# Recognition of a Streptomyces NEW3 domain by a minibinder

The target is a NEW3 domain-containing protein from Streptomyces, possibly a single domain of it. The site comprises an exposed strand edge, neighbouring strands and their flanking loops.

Target sequence: MRSSWVDDHRRKPYGVSLQVASRDGKFLVAAAFANGSARPWTAARLALTAPDGWQVRSLGTVTTDRIRSGGRFAARWEVTPAADTDQGRLTARGTATHAGAVVTYAAQALAGK

Starting 69-residue binder: EITITVATDVPNQEDSLKFTDLLNKLLLKEGYKILGSNVDQWPLGDEDEPFSEDSPLYVERTFIVEKED

Predicted complex (target, then binder):
């Protein structure tokens, strides 16, 4: 048994999580940006990238001024696939300022049949 | 409905994305319909260290699937 596996399971999720579900010919997409560091993150932002020709519509706020240590920020989108495609790769990218430096995390999921 | 969870260490963000792509392709090749999916990630370095695209990760993928008949 690897010790890093056991240690990591005691940690809260850290970075970007991504969920995708199909609904009425579109995709409902949720991302979470978790601050697993010991310091606050500021100027936090989540952005979702979809293939060319797909439409991405935010369902609320995609930025926040601050994520406290151990906290998280979530964003949601409605994604409409291009008419001639069955599936595509979605990438959620989170950025924030941590102790004066920009940190970036990403997560990817497949949306489609 | 079947839930499949697969987890691994990866050395960087690019390998995390390759792992996802491999899993999606394998599930579809084997005749599964993917109903939904989730990914959780944990950086493997110290919590206070800067994280970059070159930072190692523990990644956990969950798929909700059903087998096509």
């Amino acid at each position: 048994m690897r010790s890093s596996w056991v240690d990591d399971h005691r940690r809260k999720p850290y970075g970007v999580s991504l969920q995708v579900a199909s609904r009425d010919g579109k995709f409902l997409v949720a991302a979470a940006f978790a601050n697993g560091s010991a310091r606050p993150w500021t100027a936090a932002r989540l952005a979702l990238t979809a293939p060319d020709g797909w439409q991405v519509r935010s369902l609320g706020t995609v930025t926040t001024d601050r994520i406290r240590s151990g906290g998280r920020f979530a964003a949601r989108w409605e994604v409409t696939p291009a008419a001639d495609t069955d599936q595509g790769r979605l990438t959620a990218r989170g950025t924030a300022t941590h102790a004066g430096a920009v940190v970036t995390y990403a997560a990817q999921a497949l949306a489609g049949k | 409905e079947i839930t499949i969870t697969v987890a691994t260490d990866v050395p960087n963000q690019e390998d995390s994305l390759k792992f996802t792509d491999l899993l999606n392709k394998l599930l579809l090749k084997e005749g599964y319909k993917i109903l939904g999916s989730n990914v959780d990630q944990w950086p493997l370095g110290d919590e206070d260290e800067p994280f970059s695209e070159d930072s190692p990760l523990y990644v956990e993928r969950t798929f909700i699937v059903e087998k096509e008949d």

The binder's second strand pairs with the backbone of target Y14, L18 and V20, while its helix lies against target R89, Q108 and L110. Structures and binding changes alike are computed, not measured in a laboratory. Each design makes replacements in the best binder so far, called the current lead.

## The helix and the periphery

L28R replaces a helix leucine that only grazes target Q87, L110 and K113. The design comes out ahead in the prediction and becomes the current lead. The arginine rests against target Q87, and its long, polar side chain probably suits this polar margin better.

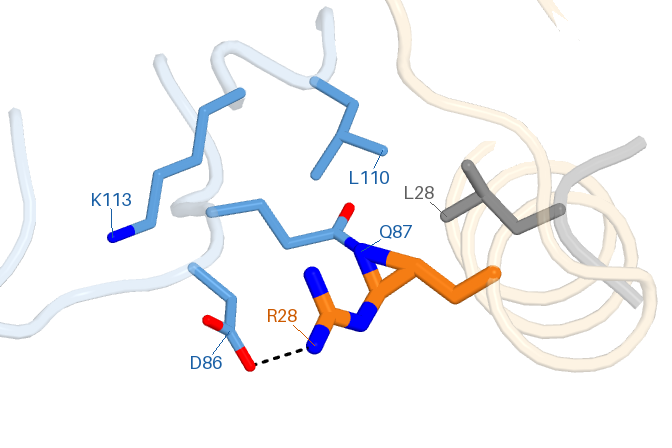
L28R beside target D86, Q87, L110 and K113, with the old side chain gray, the new one orange and target residues blue. Each close-up shows one of several predicted models, with close polar atoms joined by dashes; the text follows the consensus of the predictions, so the two can differ.

G45N alters a loop glycine with no consistent target contact. The prediction puts the two designs about level, so glycine stays. The asparagine finds no partner either, and contacts gained elsewhere bring no clear benefit.

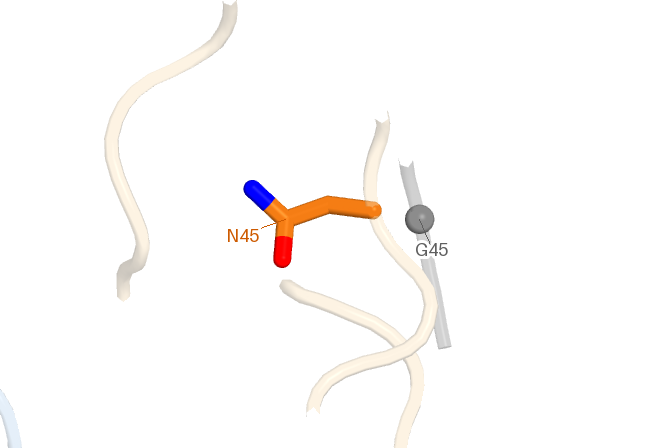
G45N, with the old binder overlaid on the new pose and no target residue near enough to draw.

K33M/R61A replaces a second-strand lysine lying against target K113 and a third-strand arginine hydrogen-bonded to the backbone of target Q108. This design comes out far behind in the prediction and is dropped. It cannot be placed reliably on the target. Alanine cannot supply the arginine's hydrogen bond, but either replacement could be responsible.

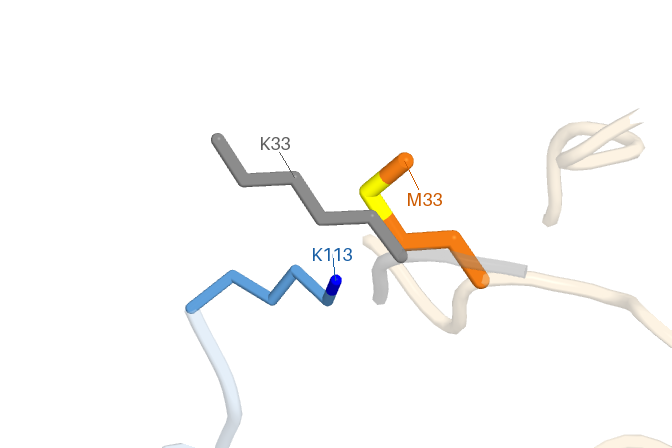
K33M beside target K113.

E47P/F51Y changes two loop residues: the glutamate has no stable contact in the current lead, and the phenylalanine touches target Y105. The pair comes out ahead in the prediction and is kept. Proline settles against target Y14 and G36, while tyrosine preserves the aromatic contact. The proline ring may both stiffen the loop and add packing surface, though its share is not isolated.

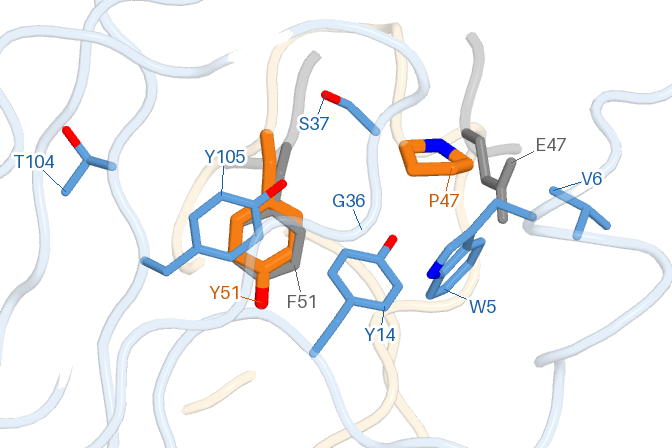
E47P/F51Y near target Y14, G36, S37 and Y105, with the old binder overlaid on the new pose.

## The paired strand and the helix face

L35M/Q41N acts at both ends of the strand pairing. The leucine pairs through its backbone with target S22; the glutamine pairs with target Y14, bonds to the backbone of V16 and A106, and touches A107. In the prediction the design comes out ahead, and both replacements carry forward. The hydrogen bonds persist, the contact with target A107 goes, and the helix gains packing on target Q108 and A109. The shorter amide may let the binder seat more closely.

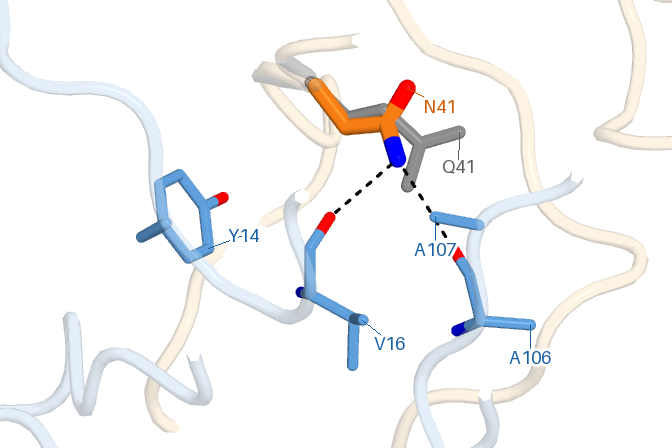
Q41N among target Y14, V16, A106 and A107.

N24W/D40E replaces a helix asparagine that bonds to target Q87 and touches L110, plus a strand aspartate resting on target P13. It comes out behind in the prediction and is set aside. Tryptophan covers target L110, A111 and G112, and glutamate still meets P13, but the helix loses contacts with target Q108 and A109. That loss may outweigh the added surface.

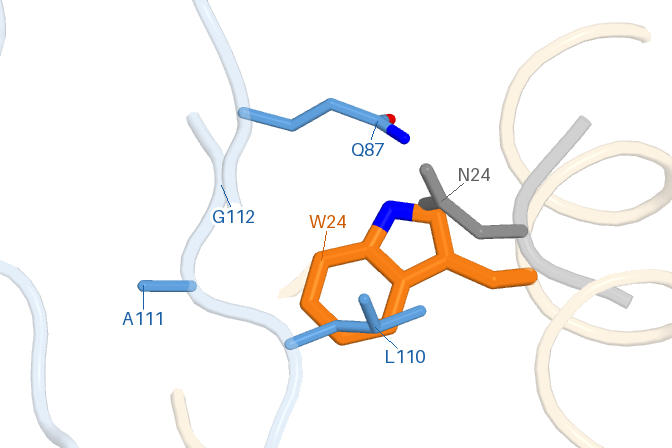
N24W beside target Q87, L110, A111 and G112.

L17I/N24W/S37A changes the same asparagine, a helix leucine touching target R89, Q108 and A109, and a serine paired with target V20. This combination comes out ahead in the prediction and becomes the current lead. Isoleucine retains only target Q108, and alanine keeps the pairing. Tryptophan covers its earlier patch, but also touches target Q87 and bonds to the backbone of L110. An indole offers both a broad face and a hydrogen-bond donor, and its value here seems to depend on the accompanying replacements.

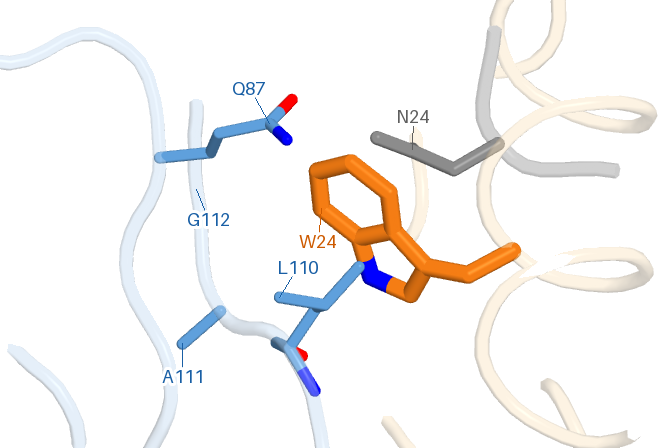
N24W against target Q87, L110, A111 and G112.

G36F adds a side chain to a strand position that scarcely reaches target V20 and A21. The design comes out ahead in the prediction, and phenylalanine is retained. Its ring lies across target Q19 and A21, probably burying surface that glycine leaves exposed.

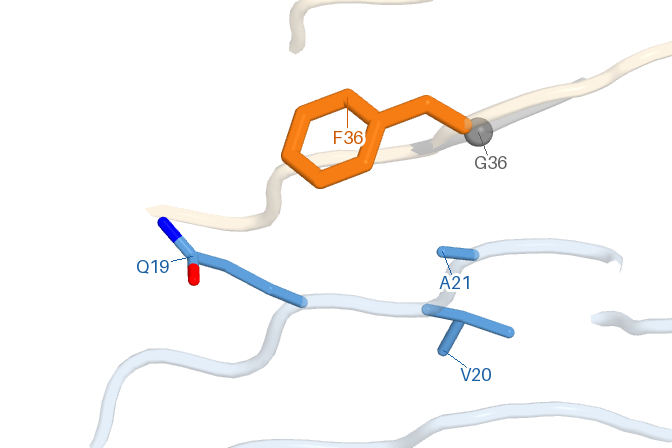
G36F beside target Q19, V20 and A21.

## The strand's far end and the adjoining loop

N41W replaces the asparagine bonded to the backbone of target Y14 and V16. It comes out far behind in the prediction and is discarded. No dependable bound arrangement emerges, suggesting that a space able to hold either asparagine or glutamine cannot take a bulky indole.

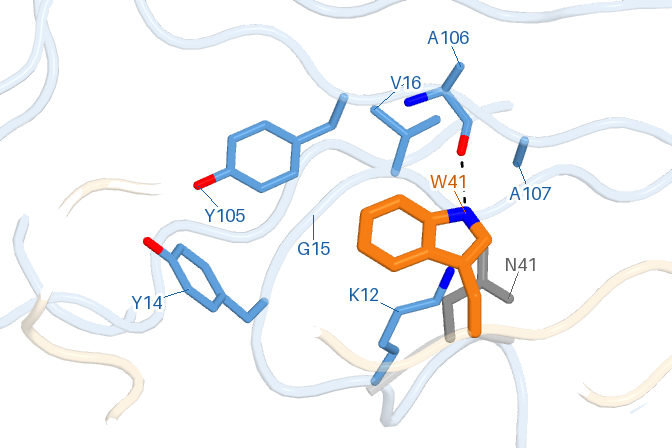
N41W among target Y14, G15, V16, A106 and A107.

W24H/A37S/N41Q changes that asparagine, the alanine paired with target V20, and the tryptophan spanning target Q87 and L110 to G112. The design comes out behind in the prediction, leaving the current lead in place. Histidine reaches only target L110 and A111, serine keeps the pairing, and glutamine adds contacts with target A106 and A107. The smaller ring and the longer amide are both plausible causes.

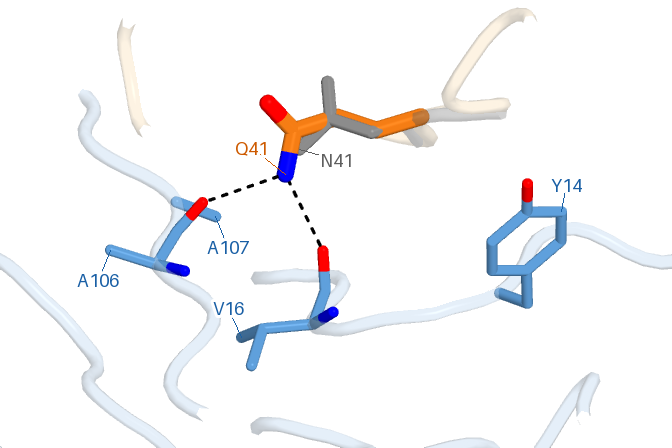
N41Q among target Y14, V16, A106 and A107.

W42F/P43I replaces a tryptophan that lies on target K12 and P13, bonding to the K12 backbone, and a proline set against target Y14 and Y105. In the prediction this pair comes out far behind and is rejected. The binder has no reliable placement. Losing the indole's donor, the proline's rigidity, or both may unsettle this end of the strand.

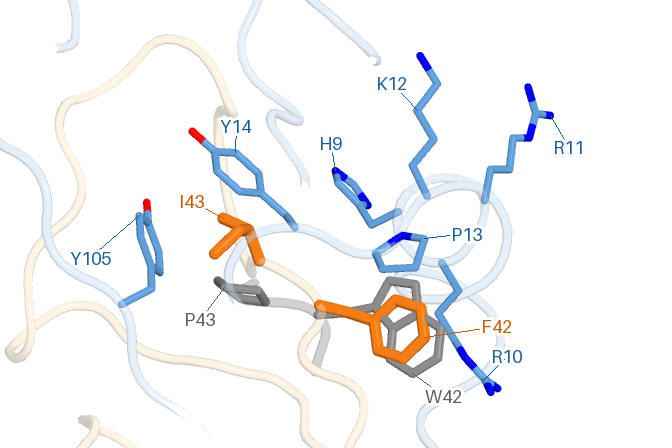
W42F/P43I near target K12, P13, Y14 and Y105.

V39L/D48H alters a valine that pairs with and touches target L18, and a loop aspartate that meets target S37 and A38, bonding to the latter's backbone. The design comes out far behind in the prediction and is not kept. Leucine remains paired but leans on target A109, histidine has no lasting contact, and the helix loses some packing. Crowding beside the helix or release of the loop could explain the decline.

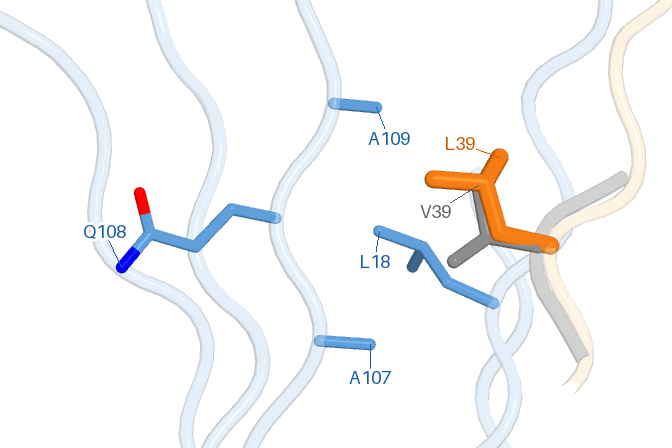
V39L among target L18, A107, Q108 and A109.

P47E/Y58W replaces the loop proline on target Y14, G36 and S37, and a third-strand tyrosine without a stable partner. It comes out far behind the current lead in the prediction and is dropped. Tryptophan reaches target V6, but glutamate merely brushes target H9 and Y14, and binder N41 loses its backbone pairing. The proline may therefore help position the neighbouring strand, although the tryptophan could also disturb it.

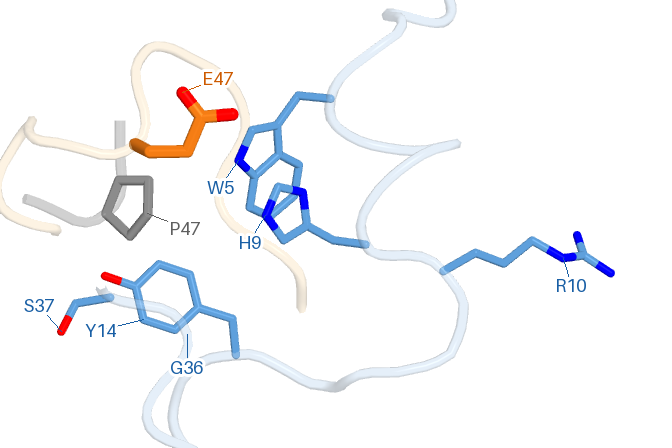
P47E near target H9, Y14, G36 and S37.

## Side chains along the paired strand

W24L/N38H/V39L changes the helix tryptophan around target L110, an asparagine hydrogen-bonded to target Q19, and the valine on target L18. The prediction has this design come out far behind, and it is set aside. Binder L24 touches target A109 and L110, and H38 touches target Q19, but both positions lose their hydrogen bonds. Binder L39 again reaches target A109. Its presence in two large declines casts suspicion on the extra bulk without proving it harmful.

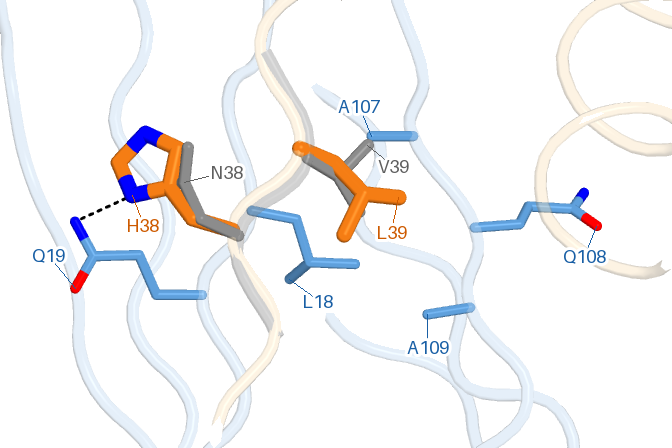
V39L and N38H beside target L18, Q19 and A109.

K33I/D40F/D48T replaces a lysine now only skimming target S22, the aspartate on target P13, and the loop aspartate on target S37 and A38. This design comes out far behind in the prediction and is discarded. Phenylalanine touches target P13 and S17, isoleucine finds no regular partner, and threonine just brushes target H98. Binder W24 and N38 also lose hydrogen bonds. As with D48H, release of the loop is a plausible but unisolated cause.

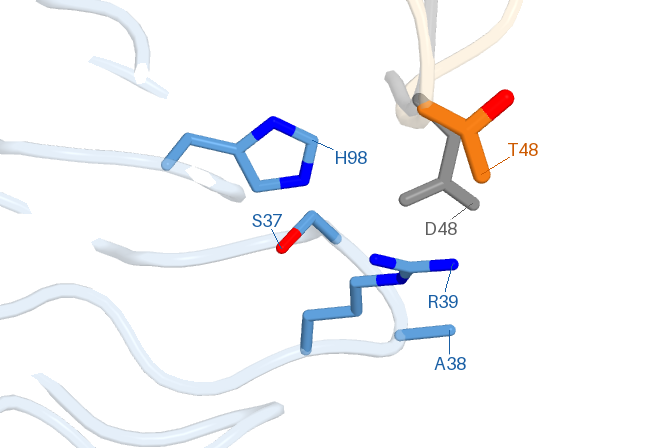
D48T near target S37, A38, R39 and H98.

M35L/A37S restores the starting residues at positions paired with target S22 and V20. The design comes out about even in the prediction, and the current lead stands. Both pairings survive, as expected of backbone bonds. This tolerance suggests that the earlier gains involving these positions owe more to Q41N and the helix replacements.

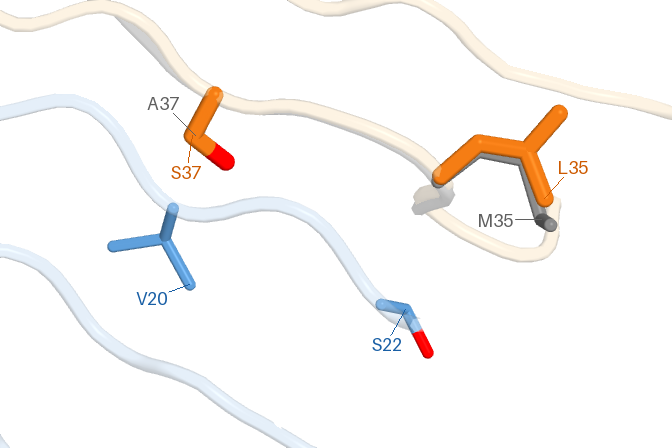
M35L/A37S opposite target V20 and S22.

W42E replaces the tryptophan that rests on target K12 and P13 and bonds to the K12 backbone. It comes out behind in the prediction, so tryptophan stays. Glutamate touches target R11 and P13 without forming a salt bridge, and the bond to target K12 disappears, as does that from binder N41 to target V16. Complementary charge apparently cannot substitute for the indole's surface and donor.

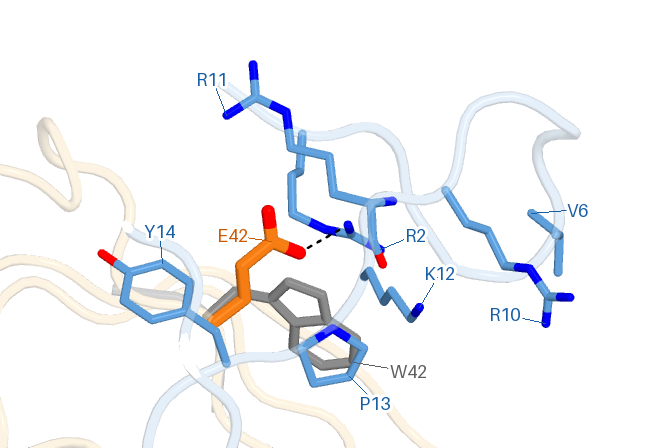
W42E near target R10, R11, K12 and P13.

## The whole interface

The best design carries L17I/N24W/L28R/L35M/G36F/S37A/Q41N/E47P/F51Y. It comes out far ahead of the start in the prediction, with a confidently modelled interface.

Final sequence: EITITVATDVPNQEDSIKFTDLLWKLLRKEGYKIMFANVDNWPLGDPDEPYSEDSPLYVERTFIVEKED

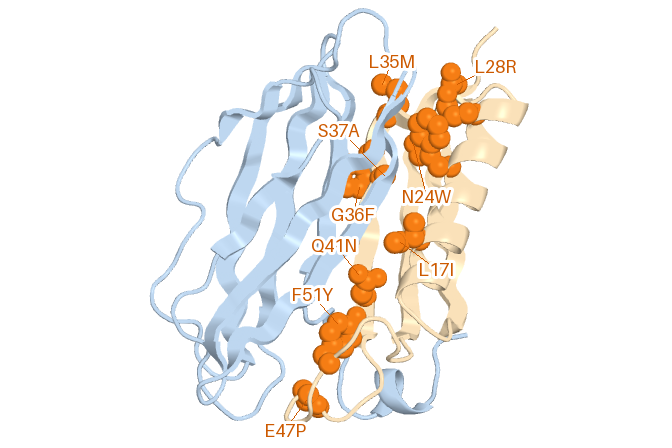
The final complex, with the target pale blue, the binder pale orange and side chains that differ from the start as orange spheres.

The predictions favor a binder strand paired with the target through positions 35, 37, 39 and 41. Position 35 accepts leucine or methionine, and 37 alanine or serine. The favored strand has an aromatic ring at 36, a hydrogen-bonding amide at 38, a compact valine at 39, a short amide at 41, and tryptophan then proline at 42 and 43.

On the binder's helix, they favor tryptophan at 24 over target L110 and arginine at 28, while the unchanged D21 forms a salt bridge with target R89. In the binder's loop, proline at 47, aspartate at 48 and an aromatic ring at 51 hold the other flank. Single replacements support the choices at 28, 36 and 42; the rest are inferred largely from combined changes and contacts.

The predictions disfavor tryptophan at 41 and glutamate at 42 and, less certainly, enlarging binder V39 or removing P43, P47, D48 or R61. Added contact surface tends not to help when it costs existing hydrogen bonds to the target's backbone.